# A nanobody against a fibrinogen C-terminal domain protein

The target, a fibrinogen C-terminal domain-containing protein from Drosophila gunungcola: MTIQKRFDGSLSFDRKWEDYKIGFGHIQSEFFIGLEAINRITERHQHELLISITDINGQSAHALYENFQIGRENEGYALKSLGKYSGLAGDFLSHQLHKKFTTLDKNNDANYNLNCARDGNGGYWYNGCMDKNLNAKYYASGFPWGQTMLRSIIMMIRPK

The starting nanobody (VHH): QVQLQESGGGLVQAGGSLRLSCKASGITFSRYTMTWYRQAPGKERELVALITSDGRIFTVDSVKGRFTISRDNVQNTVYLEMNNLKPEDTAVYYCNAEESSRGLSYWGQGTQVTVSS

The predicted pose of the binder on its target:
Amino acid sequence: MTIQKRFDGSLSFDRKWEDYKIGFGHIQSEFFIGLEAINRITERHQHELLISITDINGQSAHALYENFQIGRENEGYALKSLGKYSGLAGDFLSHQLHKKFTTLDKNNDANYNLNCARDGNGGYWYNGCMDKNLNAKYYASGFPWGQTMLRSIIMMIRPK
Amino acid sequence: QVQLQESGGGLVQAGGSLRLSCKASGITFSRYTMTWYRQAPGKERELVALITSDGRIFTVDSVKGRFTISRDNVQNTVYLEMNNLKPEDTAVYYCNAEESSRGLSYWGQGTQVTVSS
Repeated sequence: MTIQKRFDGSLSFDRKWEDYKIGFGHIQSEFFIGLEAINRITERHQHELLISITDINGQSAHALYENFQIGRENEGYALKSLGKYSGLAGDFLSHQLHKKFTTLDKNNDANYNLNCARDGNGGYWYNGCMDKNLNAKYYASGFPWGQTMLRSIIMMIRPK
Repeated sequence: QVQLQESGGGLVQAGGSLRLSCKASGITFSRYTMTWYRQAPGKERELVALITSDGRIFTVDSVKGRFTISRDNVQNTVYLEMNNLKPEDTAVYYCNAEESSRGLSYWGQGTQVTVSS
């Protein structure tokens, strides 16, 4: 099951809490399925998370997390578990473990002097302001990713 | 030397079927995650299907139910069974082998699949 796609920047990820909660975009194009849907699916049964990334040079890699779960809305949709990591994309989510989701209009970041979702950076499980954010602002050629740019991502879950 | 060799591509009419193979040499195949990617003209390379070393499968929604990835660790081969092919499936299909604990990734040269309407 695909829960997010980005590949051309046609859809803004600079969204408020309610949009991230219910989902936005279209499943045949760019989209985010919604935090509420992800919580309901991952709370019911253990799921694995696959994240496939492709950089602006066409190089592709994946990250696989063997026990992906997020909390309920009253828990800030916190990243509750990830399980064992594998893949060559790099482990860019484990530092976000147990962090609540933050949007431009709802700051749940425990490091509190900043709302890292401002300035177009999108909602995310922030742990301070990071340089590897799947929901970062999409420019003409892609979005920032550490020392490079990503052109596309696909996030998928499967029941274990 | 490590080599991934794709085969089984070709020209087929819409609704038809193809079976792609990727034979690996020079690696301990059973340790690798095997992935099929595709790249259509003017488009980015995209994930199609992935199978882990222990047989866990991810398939993109656009081909789910039509394409099946499998592996044979005796023959050191990963397969992509492609059914009910559509013109939008036209692409060069690439095989990738990835071993996370050693940071290793290898690519095949690709095989052309063309689906006529």

## The site

The site lay mostly on the target's strands, where hydrophobic L50, L64 and M156 were accompanied by H62 and the charged E48 and R158. The binder's CDR2 covered this surface, while CDR3 reached the target loop carrying S86, G87 and L88. In the binder's framework, Y37 and W107 rested against target S60, E44 paired with target R151, and D61 hydrogen-bonded to target T2.

All structures and binding outcomes here were computed predictions, and none was measured. Numbering runs sequentially along each chain rather than by an antibody scheme. Every replacement was made in the binder and compared with the working design, the best one up to that round.

## CDR2 against the target's strands

Round 1 combined I57P/F58Y/S100T. I57 had made a backbone hydrogen bond to target R158, F58 had lain against target L50, L64, M156 and R158, and S100 had touched target S86 and G87. The outcome was a large loss of predicted binding. No reliable pose emerged, and any of the three replacements could have been responsible.

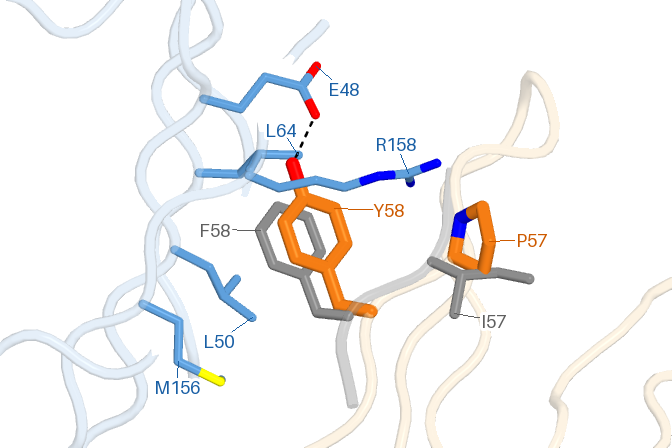
F58Y and I57P near target L50, L64, M156 and R158, with old side chains gray, new ones orange and target residues blue. Dashes in these pictures mark polar contacts in a single prediction; a bond that most other predictions lack is treated as absent in the text.

Round 2 tried L50V/I57P/S100T, pairing two of those replacements with a change at binder L50, which had contacted target L50 and H62. This set was a winner for predicted binding and became the working design. V50 kept the same partners, P57 only grazed target R158, and T100 rested on target G87. Binder T52 and the backbone of R56 gained hydrogen bonds to R158, suggesting that CDR2 had resettled, although no single replacement could be credited.

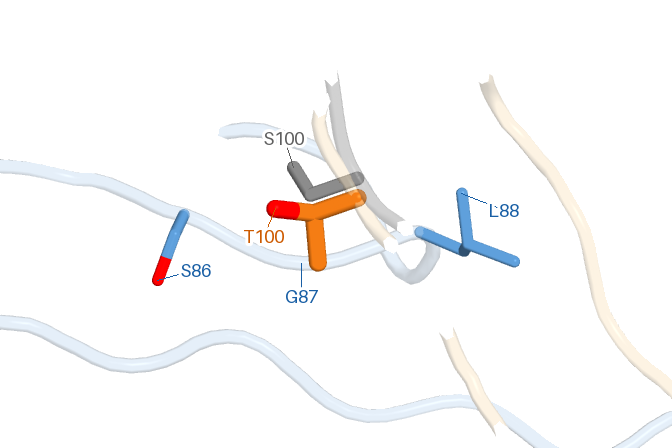
S100T beside target S86, G87 and L88.

Round 3 made F58Y alone, on a ring that now also touched target I157. The predicted verdict was strongly destabilizing, with no dependable pose. Tyrosine adds only a hydroxyl, which probably had to shed its water among hydrophobic side chains without finding a partner. This could also account for round 1.

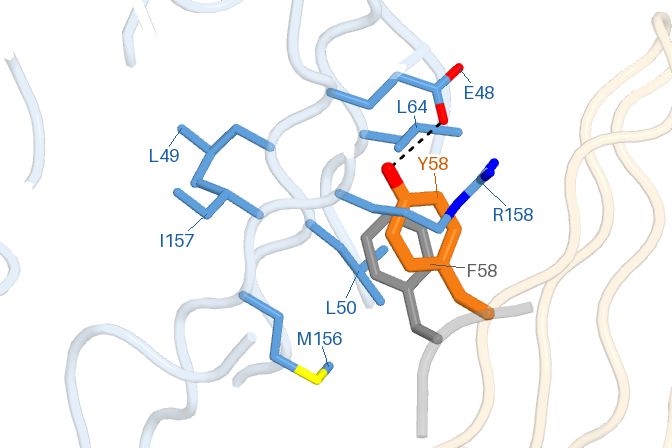
F58Y among target L50, L64, M156, I157 and R158.

Round 4 introduced T52G/F58S/T100K, replacing the threonine bonded to target R158, the ring on the hydrophobic patch and the threonine against target G87. Predicted binding fell sharply, and the binder could not be placed with confidence. Losing the ring was a plausible cause, though the other replacements were not tested separately.

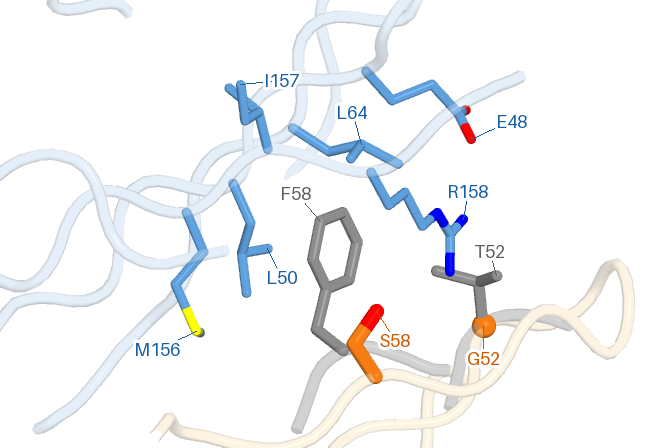
F58S and T52G, overlaid on the earlier pose, near target L50, L64, M156 and R158.

## The loops facing target L88 and R158

Round 5 brought Y32F/G103R/L104V. Y32 had no lasting contact with the target, while G103 and L104 only brushed target L88. The combination won by a wide margin in predicted binding and was carried forward. R103 now lay against L88, whereas F32 and V104 remained about as detached as their predecessors. Binder T100 gained a hydrogen bond to the target G87 backbone, and D54 formed a salt bridge with target R158, despite approaching the like-charged E48. Arginine's long aliphatic stem may have covered the leucine as glycine could not, but its share of the gain was unknown.

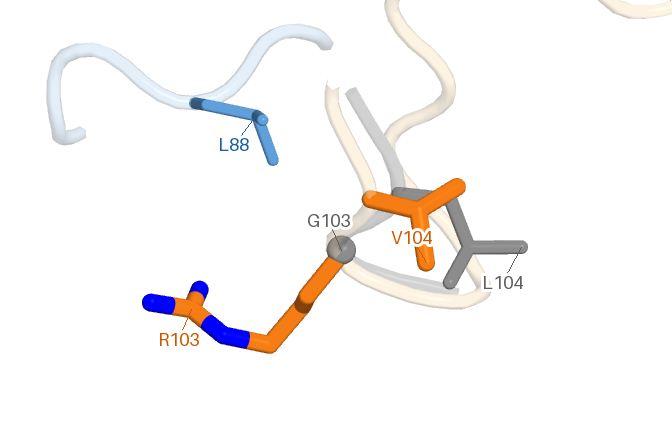
G103R and L104V beside target L88.

Round 6 tested R56F/P57Y/E99W. R56 had formed a salt bridge with target E48 and hydrogen bonds with R158 and P159; P57 and E99 had been marginal to target R158 and L88, respectively. The set was judged strongly destabilizing for predicted binding and gave no trustworthy pose. Phenylalanine could not preserve the ion pair, and three new aromatic rings may have been hard to accommodate.

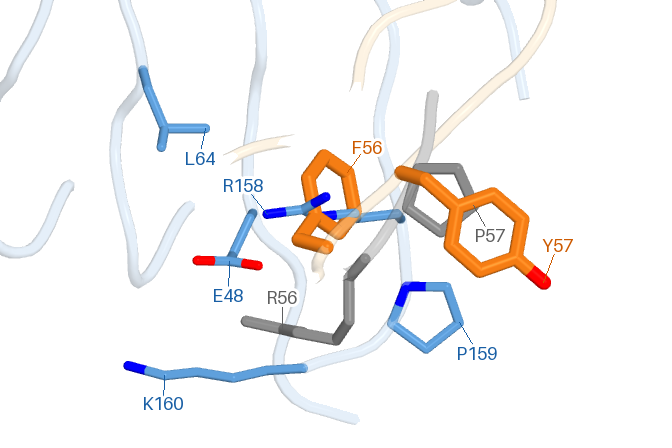
R56F and P57Y, overlaid on the earlier pose, near target E48, R158 and P159.

Round 7 made T35L/T100Q/S105Y. T35 had hydrogen-bonded to target H62, T100 had fitted against target S86 and G87, and S105 had skimmed target L88. The result was a large drop in modelled binding, with the pose left uncertain. Leucine lacks threonine's hydroxyl, and all three side chains grew, so a lost bond or crowding might explain it.

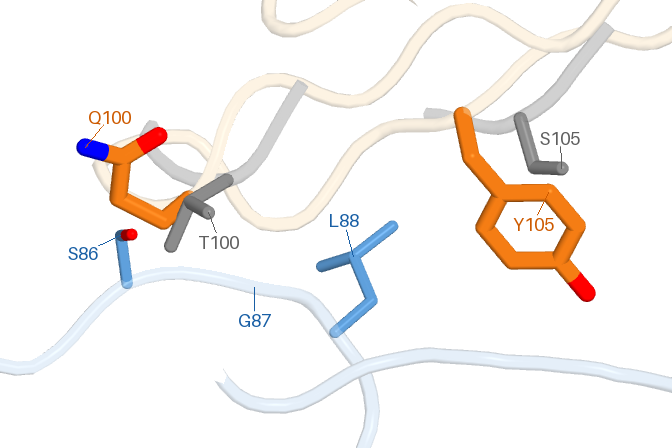
T100Q and S105Y near target S86, G87 and L88.

Round 8 combined F58Y/E98D/S105G. Besides the ring on the patch and the serine near target L88, this altered E98, which had hydrogen-bonded to the backbone of target H62 and L88. It was a heavy loser for predicted binding, without a credible pose. The shorter aspartate might have missed those partners, but F58Y had already sufficed for such a result.

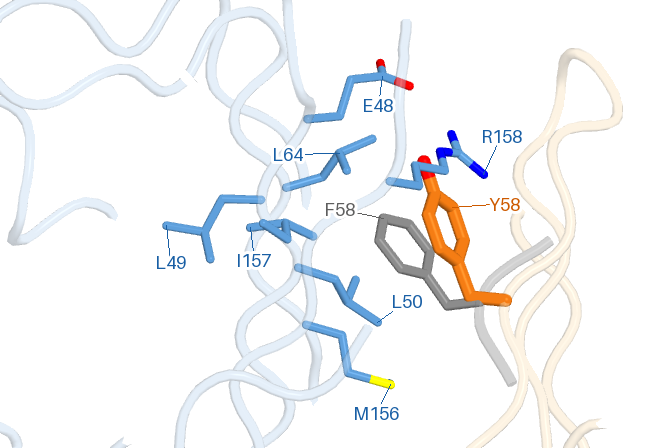
F58Y, overlaid on the earlier pose, among target L50, L64, M156 and R158.

## The hydrophobic patch and its charged rim

Round 9 returned to F58Y alone, with the phenylalanine's contacts as in round 3 but the round 5 replacements in place. The computed verdict was again strongly destabilizing, and no pose was secure. Gains elsewhere apparently could not offset a hydroxyl on this ring.

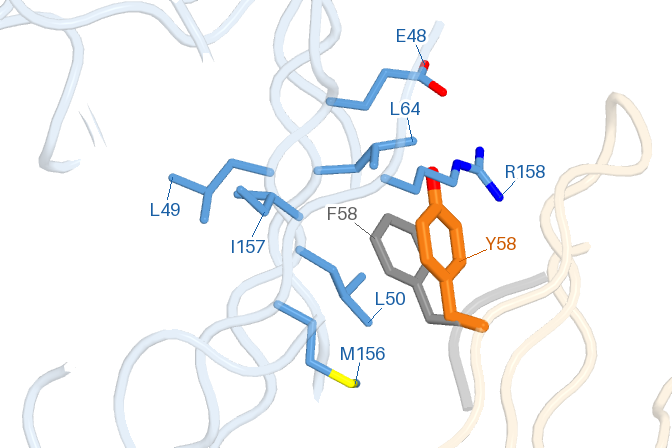
F58Y, overlaid on the earlier pose, facing target L50, L64, M156 and I157.

Round 10 made R56D, reversing the charge that had paired with target E48 alongside R158. The outcome was a large predicted loss of binding, with no convincing pose. Aspartate might have seemed suited to target R158, but it probably traded attraction to E48 for repulsion, and it lacked arginine's reach.

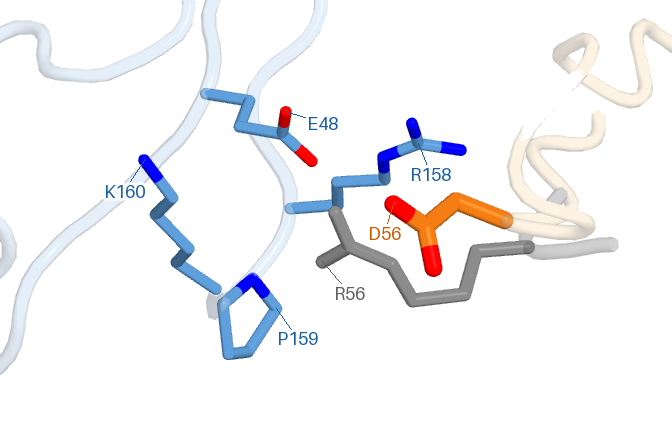
R56D, overlaid on the earlier pose, near target E48, R158 and P159.

Round 11 tried F58W, enlarging the ring that covered target L50, L64, M156, I157 and R158. It was a loser for predicted binding, though less severely than tyrosine. W58 retained those contacts and reached target E48 and L49, while binder T52 lost its hold on R158. The patch seemed to tolerate a larger, mostly nonpolar ring better than a hydroxyl, but at the cost of disturbing its neighbours.

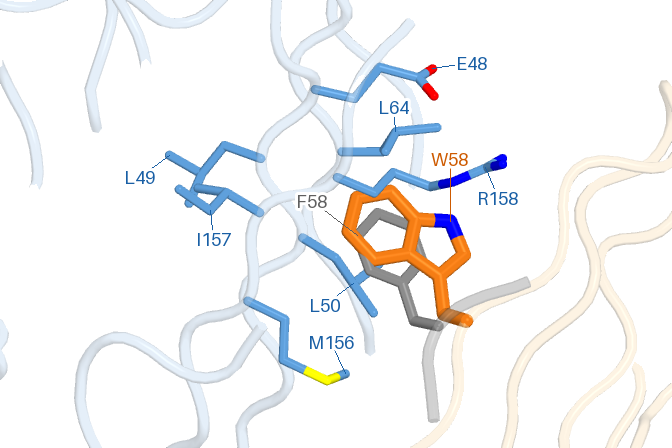
F58W among target E48, L49, L50, L64, M156 and R158.

Round 12 introduced D54T/R56P/R103L. D54 and R56 had formed salt bridges with target R158 and E48, respectively, and R103 had covered target L88. The prediction was strongly destabilizing and left the pose unresolved. Both ion pairs were removed and proline constrained the backbone, so little could be inferred about leucine at position 103.

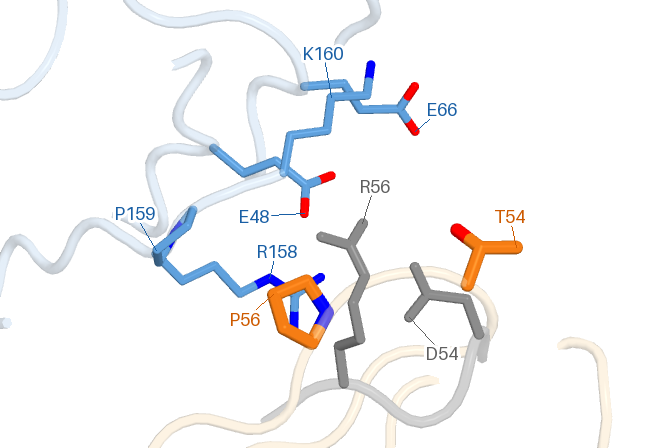
R56P and D54T, overlaid on the earlier pose, near target E48, E66 and R158.

Round 13 restored three starting residues with V50L/P57I/V104L. V50 had contacted target L50 and H62, while P57 and V104 had scarcely reached target R158 and L88. A large loss of predicted binding followed. Binder L50 kept valine's partners and I57 made a backbone hydrogen bond to R158, but binder T35 and T52 lost their bonds to target H62 and R158. At least one of the replaced residues therefore seemed to matter, perhaps by positioning its neighbours.

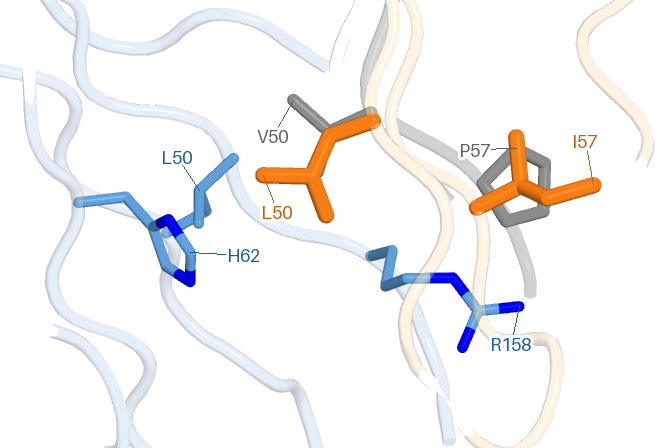
V50L and P57I beside target L50, H62 and R158.

Round 14 made T52D, at the threonine that had hydrogen-bonded to target R158. It lost heavily in predicted binding. D52 did form a salt bridge with R158, but it sat near target E48, and binder D54 lost its own bridge. The new acid appeared merely to take over an existing ion pair while adding negative charge to an already acidic neighbourhood.

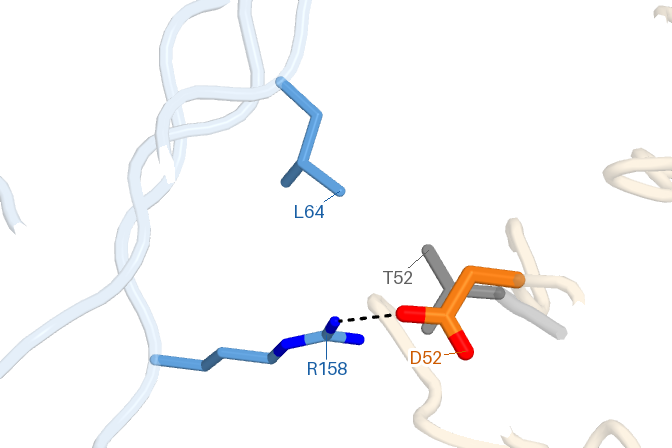
T52D near target L64 and R158.

Round 15 tested P57V/F58Y/T59I, changing the ring on the patch and its flanking residues, which had lightly touched target R158 and M156. The modelled verdict was strongly destabilizing, with no reliable placement. The new neighbours evidently did not rescue tyrosine, and their own effects remained hidden.

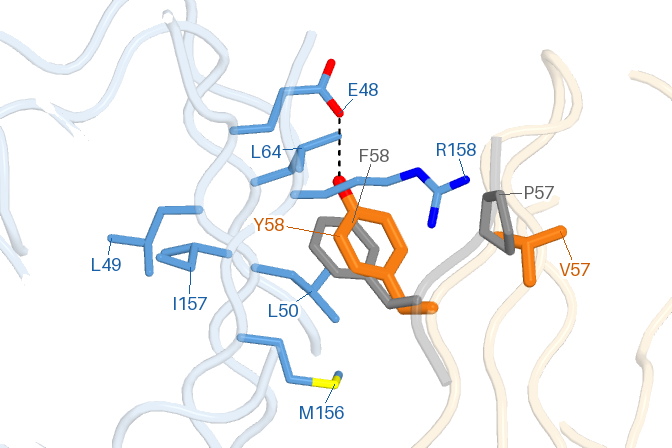
F58Y and P57V near target L50, L64, M156 and R158.

Round 16 combined D54Y/R56Y/E98I, replacing the charged partners of target R158 and E48 and the glutamate bonded to the backbone of target H62 and L88. Predicted binding dropped steeply, and no firm pose was found. Bulkier, uncharged residues presumably could not substitute for these polar contacts, although only position 56 had been probed alone.

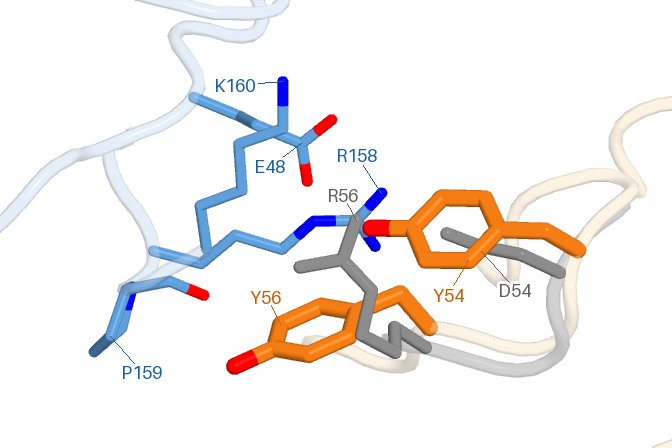
R56Y and D54Y, overlaid on the earlier pose, near target E48 and R158.

## The surface around target H62 and L64

Round 17 made T33M in CDR1, where threonine had only just reached target H62. It was a winner for predicted binding and entered the working design. M33 lay against target H62 and L64, and its long, flexible side chain probably extended the hydrophobic contact. Binder P57 gained a backbone hydrogen bond to target R158 while T52 lost its bond there, suggesting that the latter was dispensable.

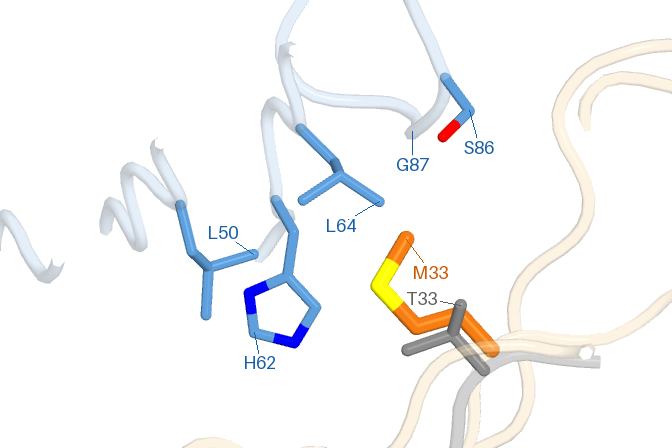
T33M near target L50, H62 and L64.

Round 18 tried V50W/T52M/V104I. V50 had sat against target L50 and H62, with T52 and V104 at the fringes of target L64 and L88. The predicted verdict was strongly destabilizing, and the pose could not be trusted. Tryptophan may have overfilled the space that valine occupied, though it was not tested alone.

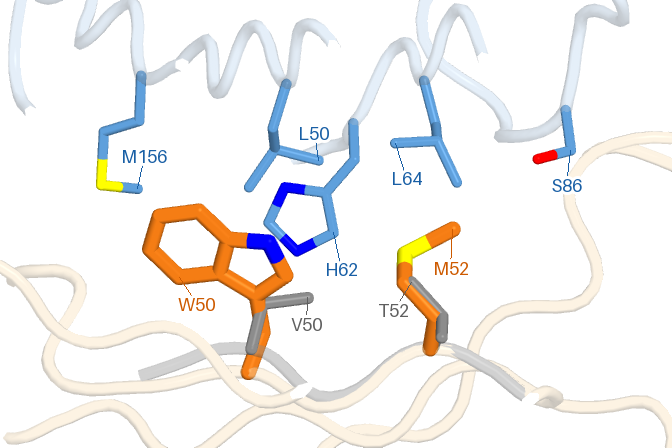
V50W and T52M, overlaid on the earlier pose, near target L50, H62 and L64.

## The interface as a whole

The best design came from round 17 and carried Y32F/T33M/L50V/I57P/S100T/G103R/L104V. It had a confidently modelled interface and far better predicted binding than the start.

Its sequence: QVQLQESGGGLVQAGGSLRLSCKASGITFSRFMMTWYRQAPGKERELVAVITSDGRPFTVDSVKGRFTISRDNVQNTVYLEMNNLKPEDTAVYYCNAEETSRRVSYWGQGTQVTVSS

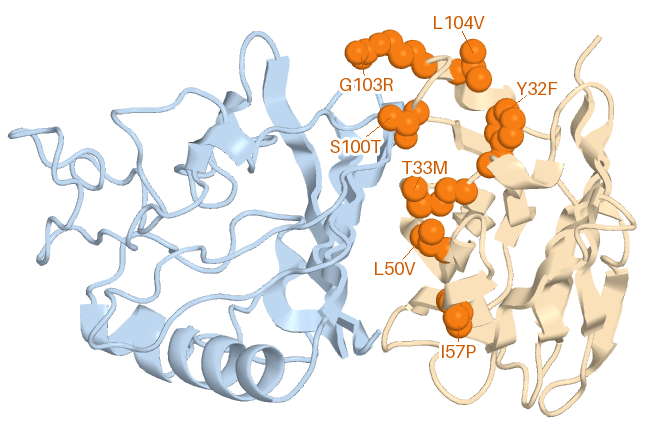
The final complex, with the target pale blue, the binder pale orange and the side chains that differ from the start as orange spheres.

The predictions favored a hydrophobic centre on the binder: phenylalanine at 58 over target L50, L64 and M156, and methionine at 33 against target H62 and L64. At the rim they favored a long, positive side chain at binder position 56, where arginine paired with target E48 and E66.

On evidence from combined replacements only, they also favored compact V50, P57 in CDR2, T35 and E98 as hydrogen-bond partners around target H62, small T100 against the target's S86–G87 loop, and R103 with V104 in CDR3. The framework contacts of binder Y37, E44, L47 and D61 went untested.

The predictions argued against a hydroxyl or a larger ring at binder position 58, against acids at 52 or 56 near target E48, and, less certainly, against bulk at 50. Added contacts were favored only when the surrounding fit could accommodate them.